# Shaping a minibinder against thioredoxin

The target is thioredoxin from Bacteroidota.

Target sequence: MKNILTLMLLLFTLGAAASNEEEKTMKATNITKQDFINKVMDYKSNPSEWKYKGDKPAIIDFYASWCGPCRMLAPILDEIAKEYDGKIYVYKVDTEAETELAQLFGIRSIPSILFVPMDGQPMMMQGALPKAELQQVIEEKLIN

Starting binder: NEEIKILKEMLEEHHRLNGKEVDRQAEEYRKEHGSKHGFMYLPEGAVPVRAILINKIDELEAQ

All structures and binding effects described here are computed, not measured.

## The binder's loop and flanking helices

Does V22S/L42F/I54N make the binder stick better to the target?

Result: No, predicted binding is far worse, and the starting design remains the baseline. In the second helix, N54 loses isoleucine's contacts with target E100, Q103 and L104, perhaps because a polar amide suits that surface poorly. In the loop, F42 keeps leucine's contacts and adds target L114 and M123. Position 22, in the first helix, only grazes the target before and after. No single mutation can be blamed.

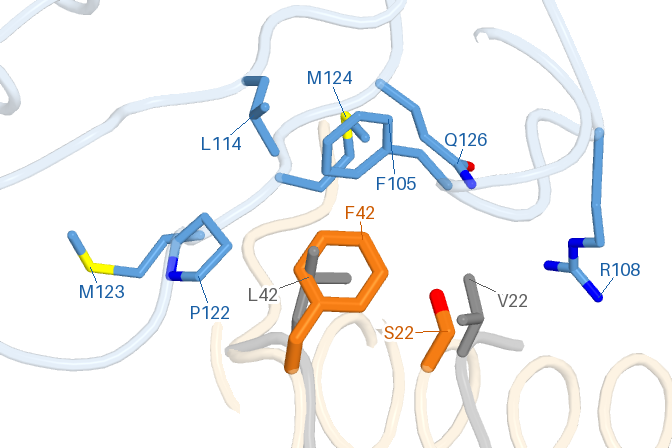
L42F and V22S (old side chains gray, new ones orange), with target residues including F105, R108 and M124 in blue. In every panel, a dashed line is a polar contact in that particular model; the text counts only contacts that most of the models share.

Is I52K a neutral change as far as binding goes?

Result: Yes, it is predicted to be neutral, and it is not kept. Lysine preserves this second-helix position's contact with target P47 and also reaches target S48. Its long hydrocarbon stem can probably stand in for isoleucine.

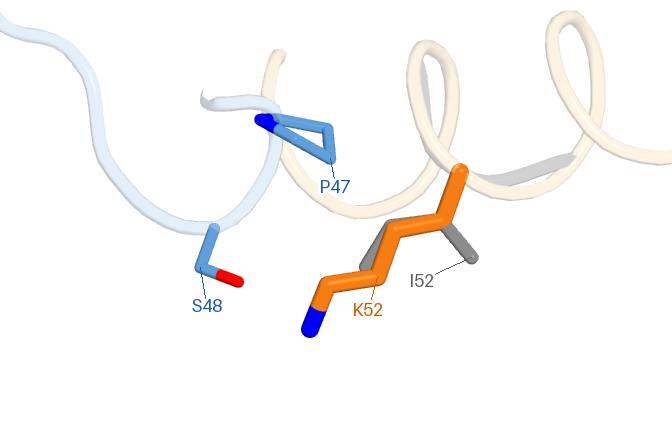
I52K beside target P47 and S48.

Suppose H15D/L42R/I54V is introduced. What happens to binding?

Result: It is predicted to weaken, so the baseline stands. In the first helix, D15 loses histidine's contacts with target G106 and R108. R42 touches target M123 but gives up target F105, M124 and the backbone hydrogen bond with P122, while the shorter V54 no longer reaches target L104. Any of these losses could contribute.

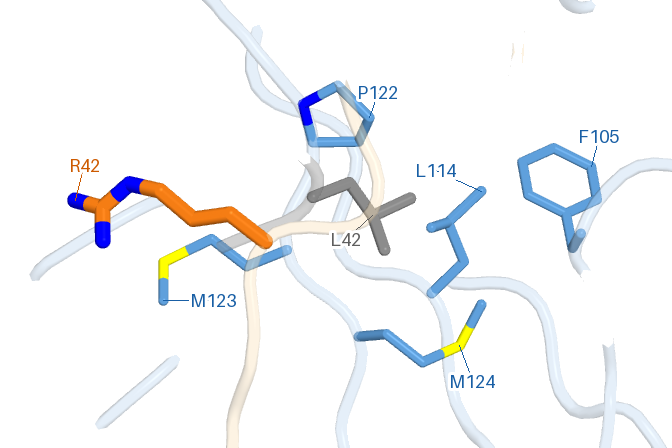
L42R with target F105, P122, M123 and M124.

Is the effect of N18T on affinity enhancing, neutral or detrimental?

Result: Neutral in the prediction, and the baseline is unchanged. Neither side chain at this first-helix position makes lasting contact with the target. Binder H37 and R50 lose hydrogen bonds to target E133 and Q103, respectively, at no evident cost.

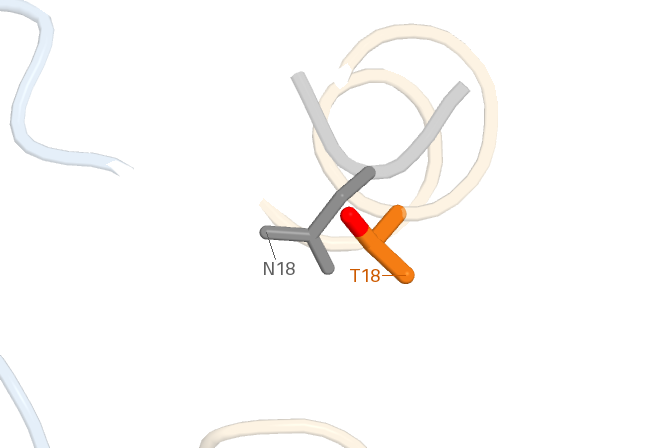
N18T, with no target residue near enough to draw.

Does G19W/Y41W/N55L tighten the binder's hold?

Result: No, predicted binding is worse, and the variant is dropped. W19 gains contact with target R108 and Q126 and a hydrogen bond to the target G106 backbone. However, loop residue W41 loses tyrosine's hydrogen bond to target K141. In the second helix, L55 lies against target Y43, K44 and P47 but cannot form asparagine's hydrogen bonds. The polar losses may outweigh the added contact.

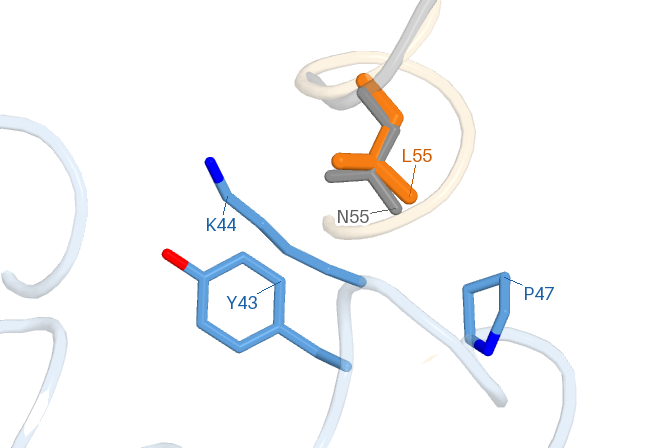
N55L beside target Y43, K44 and P47.

Is G19D/F39W/V47W neutral for binding?

Result: No, it is predicted to be detrimental and is set aside. D19 rests against target R108, loop residue W39 adds target F115, V137 and K141, and second-helix W47 adds target Y43 and E49. Meanwhile, binder H37 and G38 lose hydrogen bonds to the target backbone. The bulky rings may unsettle the loop, so touching more surface need not mean fitting better.

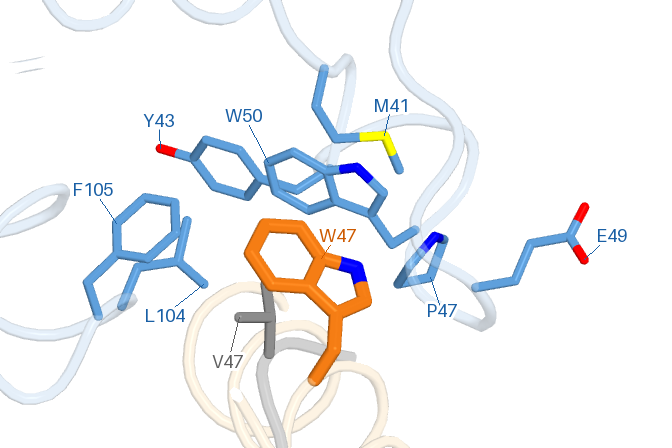
V47W among target M41, Y43, W50, L104 and F105.

What happens to binding if Y41I is introduced?

Result: Little change is predicted, and Y41 stays. Isoleucine still lies against target M123 but has no hydroxyl to hydrogen-bond with target K141, which suggests that this bond is dispensable.

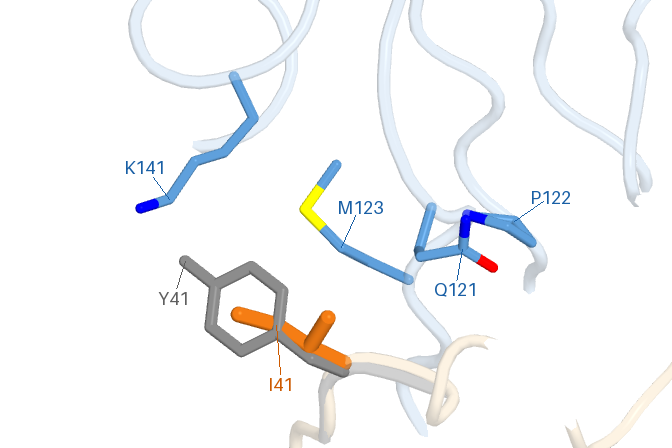
Y41I near target Q121, P122, M123 and K141.

How would you classify L42I/P48A/D58N: enhancing, neutral or detrimental?

Result: Neutral, as modelled, and none of it is carried forward. I42 reproduces the contacts of its isomer leucine. In the second helix, A48 keeps target S48 but loses target E49. N58 trades a salt bridge with target K44 for a hydrogen bond to target E100, removing a negative charge from beside that glutamate. These effects may offset one another.

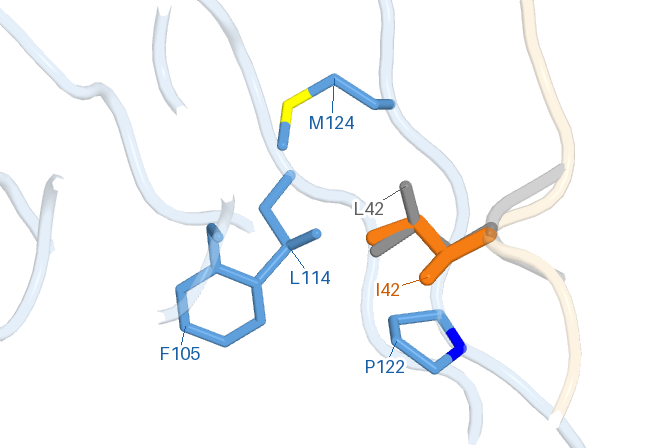
L42I with target F105, L114, P122 and M124.

Does G19A make the binder stick better?

Result: No, predicted binding stays roughly where it was, and glycine is retained. The new methyl group turns a glancing touch on target R108 into firmer contact. Binder F39 also gains contacts, but binder H37 and N55 lose hydrogen bonds to the target backbone, possibly cancelling the gains.

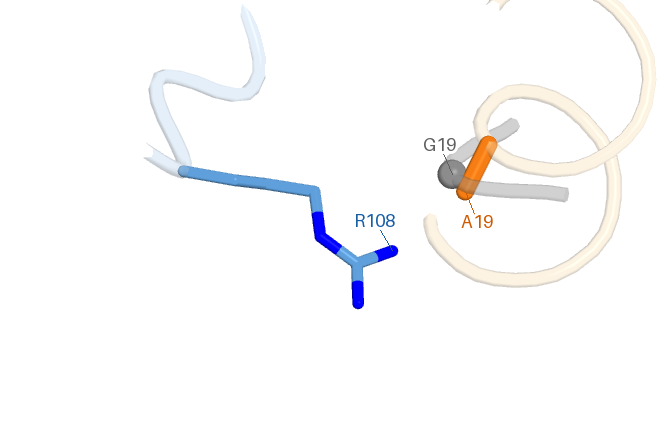
G19A beside target R108.

Is G38V/L42F/I54R a neutral change?

Result: No, it is computed to be detrimental, and the baseline holds. V38 loses the backbone hydrogen bond with target Q126, perhaps because branched valine cannot adopt glycine's loop shape. F42 here touches only target P122, without the backbone bond. R54 stays near the oppositely charged target E100 but leaves target Q103 and L104.

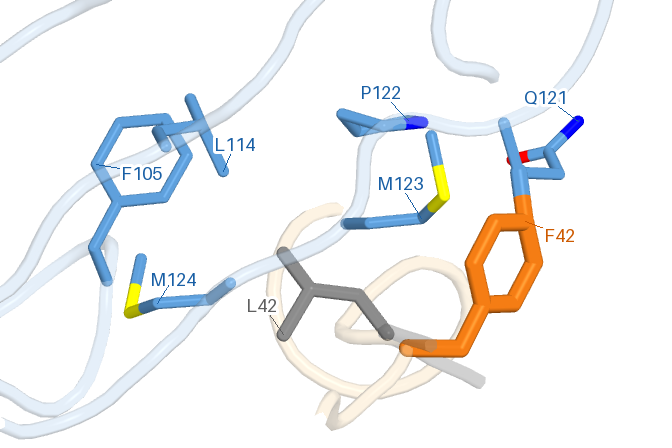
L42F with target residues including F105, P122 and M124.

## The second helix and its neighbours

Suppose the binder carries D23P/I52L/N55T. How does binding respond?

Result: It is expected to weaken, so the variant is not kept. P23 removes the salt bridge with target R108, and proline may also distort the first helix. L52 preserves the contact with target P47. The shorter T55 still hydrogen-bonds to the target Y43 backbone but loses its hold on target K44.

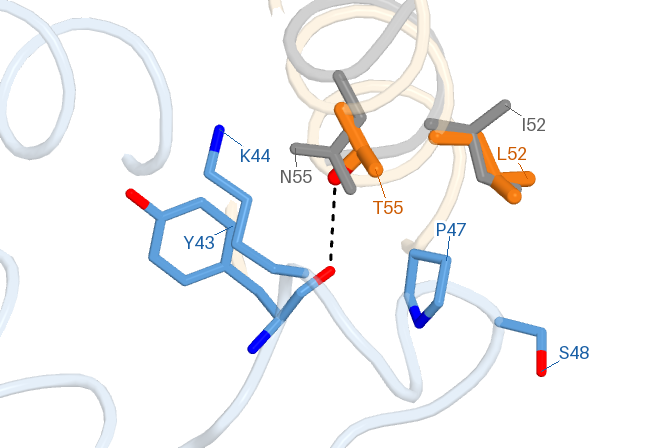
N55T and I52L with target Y43, K44, P47 and S48.

Is Y29S/E44D/N55Y enhancing, neutral or detrimental?

Result: Strongly detrimental in the prediction, and it is discarded. In the baseline, first-helix Y29 grazes target M125 and E133, binder E44 meets target Q121, and binder N55 hydrogen-bonds to target Y43 and K44. The variant cannot be placed reliably on the target, so there are no new contacts to explain the drop.

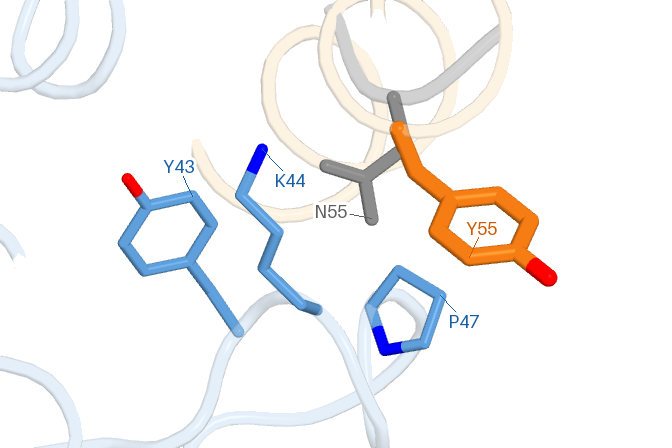
N55Y with target Y43, K44 and P47.

Does R50A help the binder hold the target?

Result: Yes, it improves predicted binding and becomes the new baseline. Alanine keeps the contact with target L104 while giving up arginine's hydrogen bond to the target Q103 backbone, which binder H15 now bonds to instead. Binder F39 also reaches target V137, although H37 and Y41 in the same loop lose hydrogen bonds. A small, helix-favoring side chain may sit here more easily than a long, charged one.

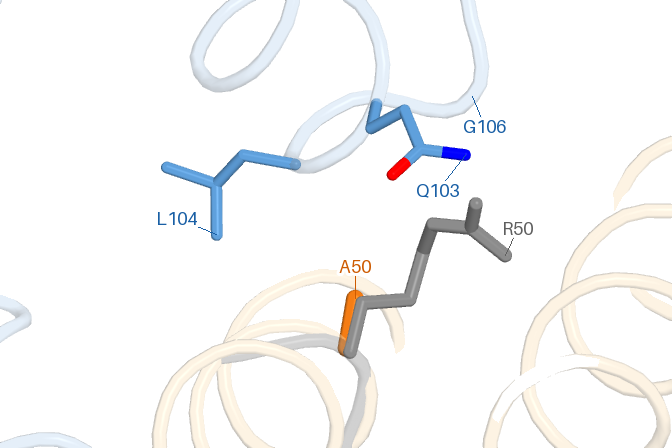
R50A beside target Q103, L104 and G106.

Is L42A/A50K/A51M neutral on this baseline?

Result: No, predicted binding is far worse, so the baseline keeps R50A alone. A42 loses leucine's close contacts and the backbone bond with target P122, and K50 only skims target L104 and its neighbours. M51 adds target M41 and L104 to alanine's contacts with target Y43 and P47. The whole binder shifts, possibly pushed by the extra bulk on its second helix.

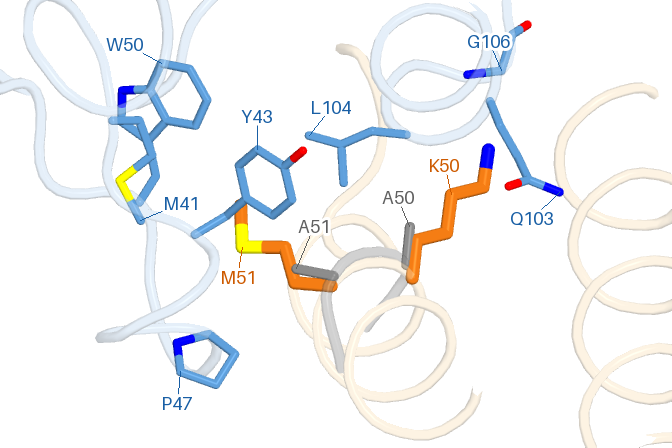
A51M and A50K with target residues including M41, Y43, P47 and L104.

What happens if I52K is added to the R50A baseline?

Result: Little change in binding is predicted, and it is not adopted. Lysine again keeps target P47 and adds target S48. Binder Y41 regains its hydrogen bond to target K141 without clear benefit, another sign that this bond matters little.

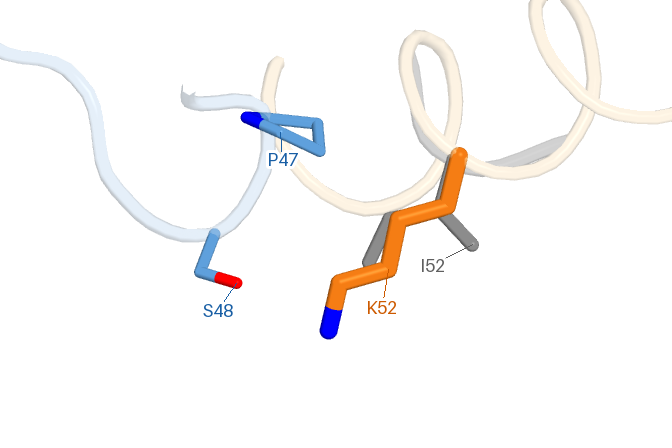
I52K next to target P47 and S48.

## Where the loop meets the second helix

How would you classify L42N: enhancing, neutral or detrimental?

Result: Neutral, as computed, and the baseline stands. Asparagine gives up target F105, P122 and M124 and hydrogen-bonds to target Q121 instead. Binder F39 loses its nonpolar contacts, while binder G19 and V22 engage target R108. The new interactions may compensate, so position 42 apparently need not be hydrophobic.

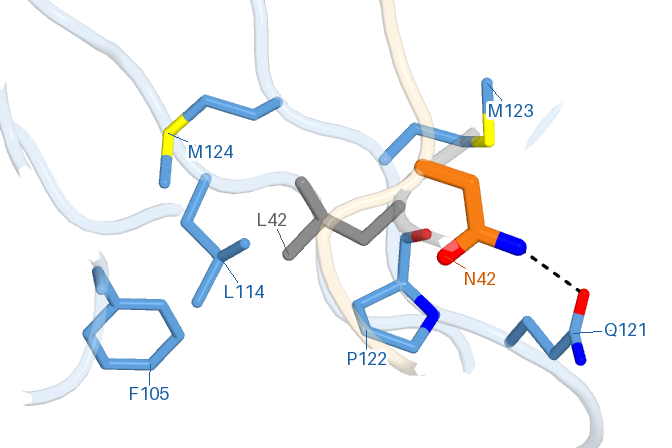
L42N with target residues including F105, Q121, P122 and M124.

Does L42N/P48K/I52K make the binder stick better?

Result: Yes, predicted binding improves, and all three mutations join R50A in the baseline. N42 again bonds to target Q121, and binder M40 takes over from F39 against target M123 and M125, also reaching target F115. K48 keeps proline's contacts with target S48 and E49, where its positive charge may complement the glutamate. K52 spans target P47 and S48. Since L42N and I52K are each neutral alone, the gain probably comes from P48K or from the combination.

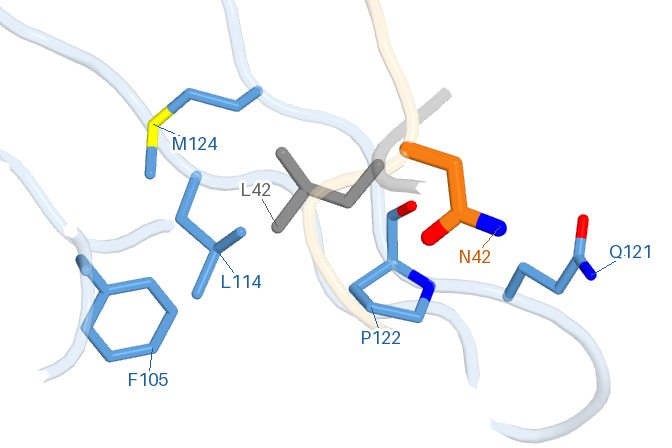
L42N among target F105, L114, Q121, P122 and M124.

Is P43L a neutral change for binding?

Result: Yes, it is predicted to be neutral, and proline stays. At the start of the second helix, P43 lies against target L114, P122, M123 and M124. Leucine gains target F105 but loses target P122 and M123, apparently an even exchange of nonpolar contact. Binder E44 replaces N42 in hydrogen-bonding to target Q121.

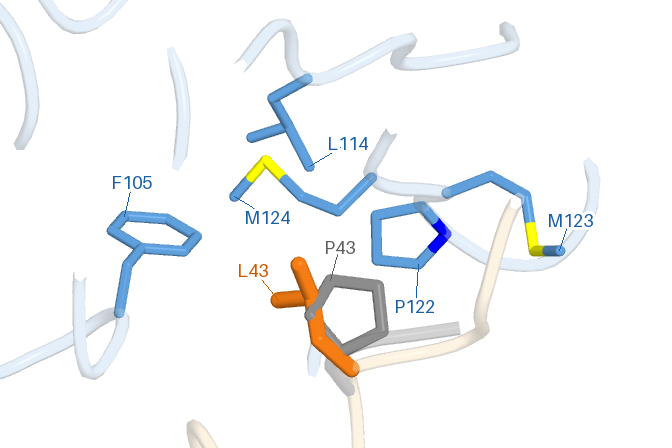
P43L with target F105, L114, P122, M123 and M124.

Suppose R30K/P43V/D58Q is introduced. What happens to binding?

Result: It is predicted to improve, and this variant becomes the baseline. V43 nestles against target F105, P122 and M124 and forms a backbone hydrogen bond with P122; unlike proline, valine has a backbone NH to donate. Q58 replaces the salt bridge to target K44 with hydrogen bonds to both target K44 and E100, plausibly relieving repulsion from the glutamate. Position 30, in the first helix, has no lasting target contact either way. The contacts point to P43V and D58Q, but neither is tested alone.

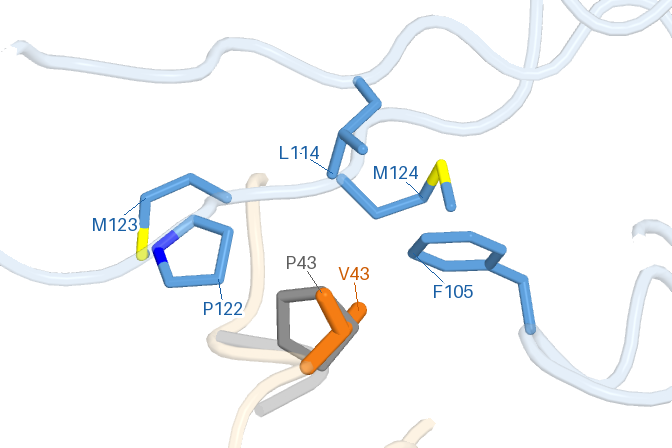
P43V with target F105, L114, P122, M123 and M124.

## The whole interface

The best design carries R30K/L42N/P43V/P48K/R50A/I52K/D58Q. It is predicted to bind far better than the starting design, and its interface is modelled with confidence.

Final binder: NEEIKILKEMLEEHHRLNGKEVDRQAEEYKKEHGSKHGFMYNVEGAVKVAAKLINKIQELEAQ

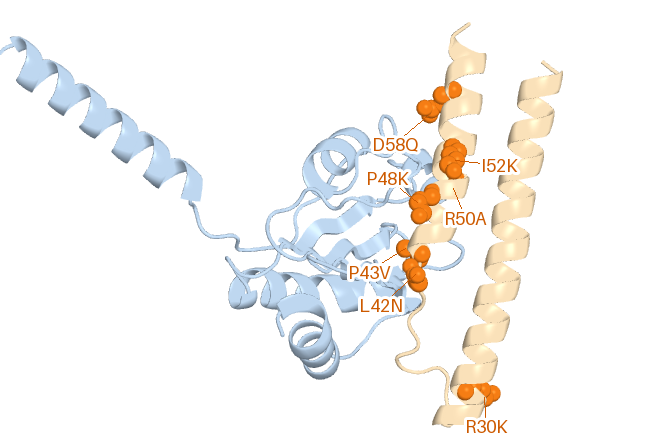
The final complex, with the target pale blue, the binder pale orange and side chains that differ from the start as orange spheres.

The predictions favor a binder whose backbone pairs with target P122 and M124 while nonpolar side chains cover the surrounding surface. In the final design, binder V43 and Y41 make the backbone bonds first made by L42 and M40, so the pairing has slipped by one residue. Binder M40 covers target F115, M123, M125 and V137, and polar N42 meets target Q121. Binder H15, D23 and H37 add polar links to target Q103, R108 and E133, respectively.

Along the second helix, the favored design places valine at 47 against target W50, L104 and F105, alanines at 50 and 51, and isoleucine at 54 against target L104. Alanine at 50 has the clearest support, since it improves predicted binding alone. Lysine at 48 sits by acidic target E49, position 52 tolerates isoleucine or lysine, and amides at 55 and 58 hydrogen-bond around target K44.

The predictions disfavor variants that replace binder I54 or N55, add bulk at 38, 47 or 51, or put proline at 23, although each of these warnings rests on combined mutations. Overall, they favor compact nonpolar side chains and well-placed hydrogen bonds over large residues that merely touch more of the target.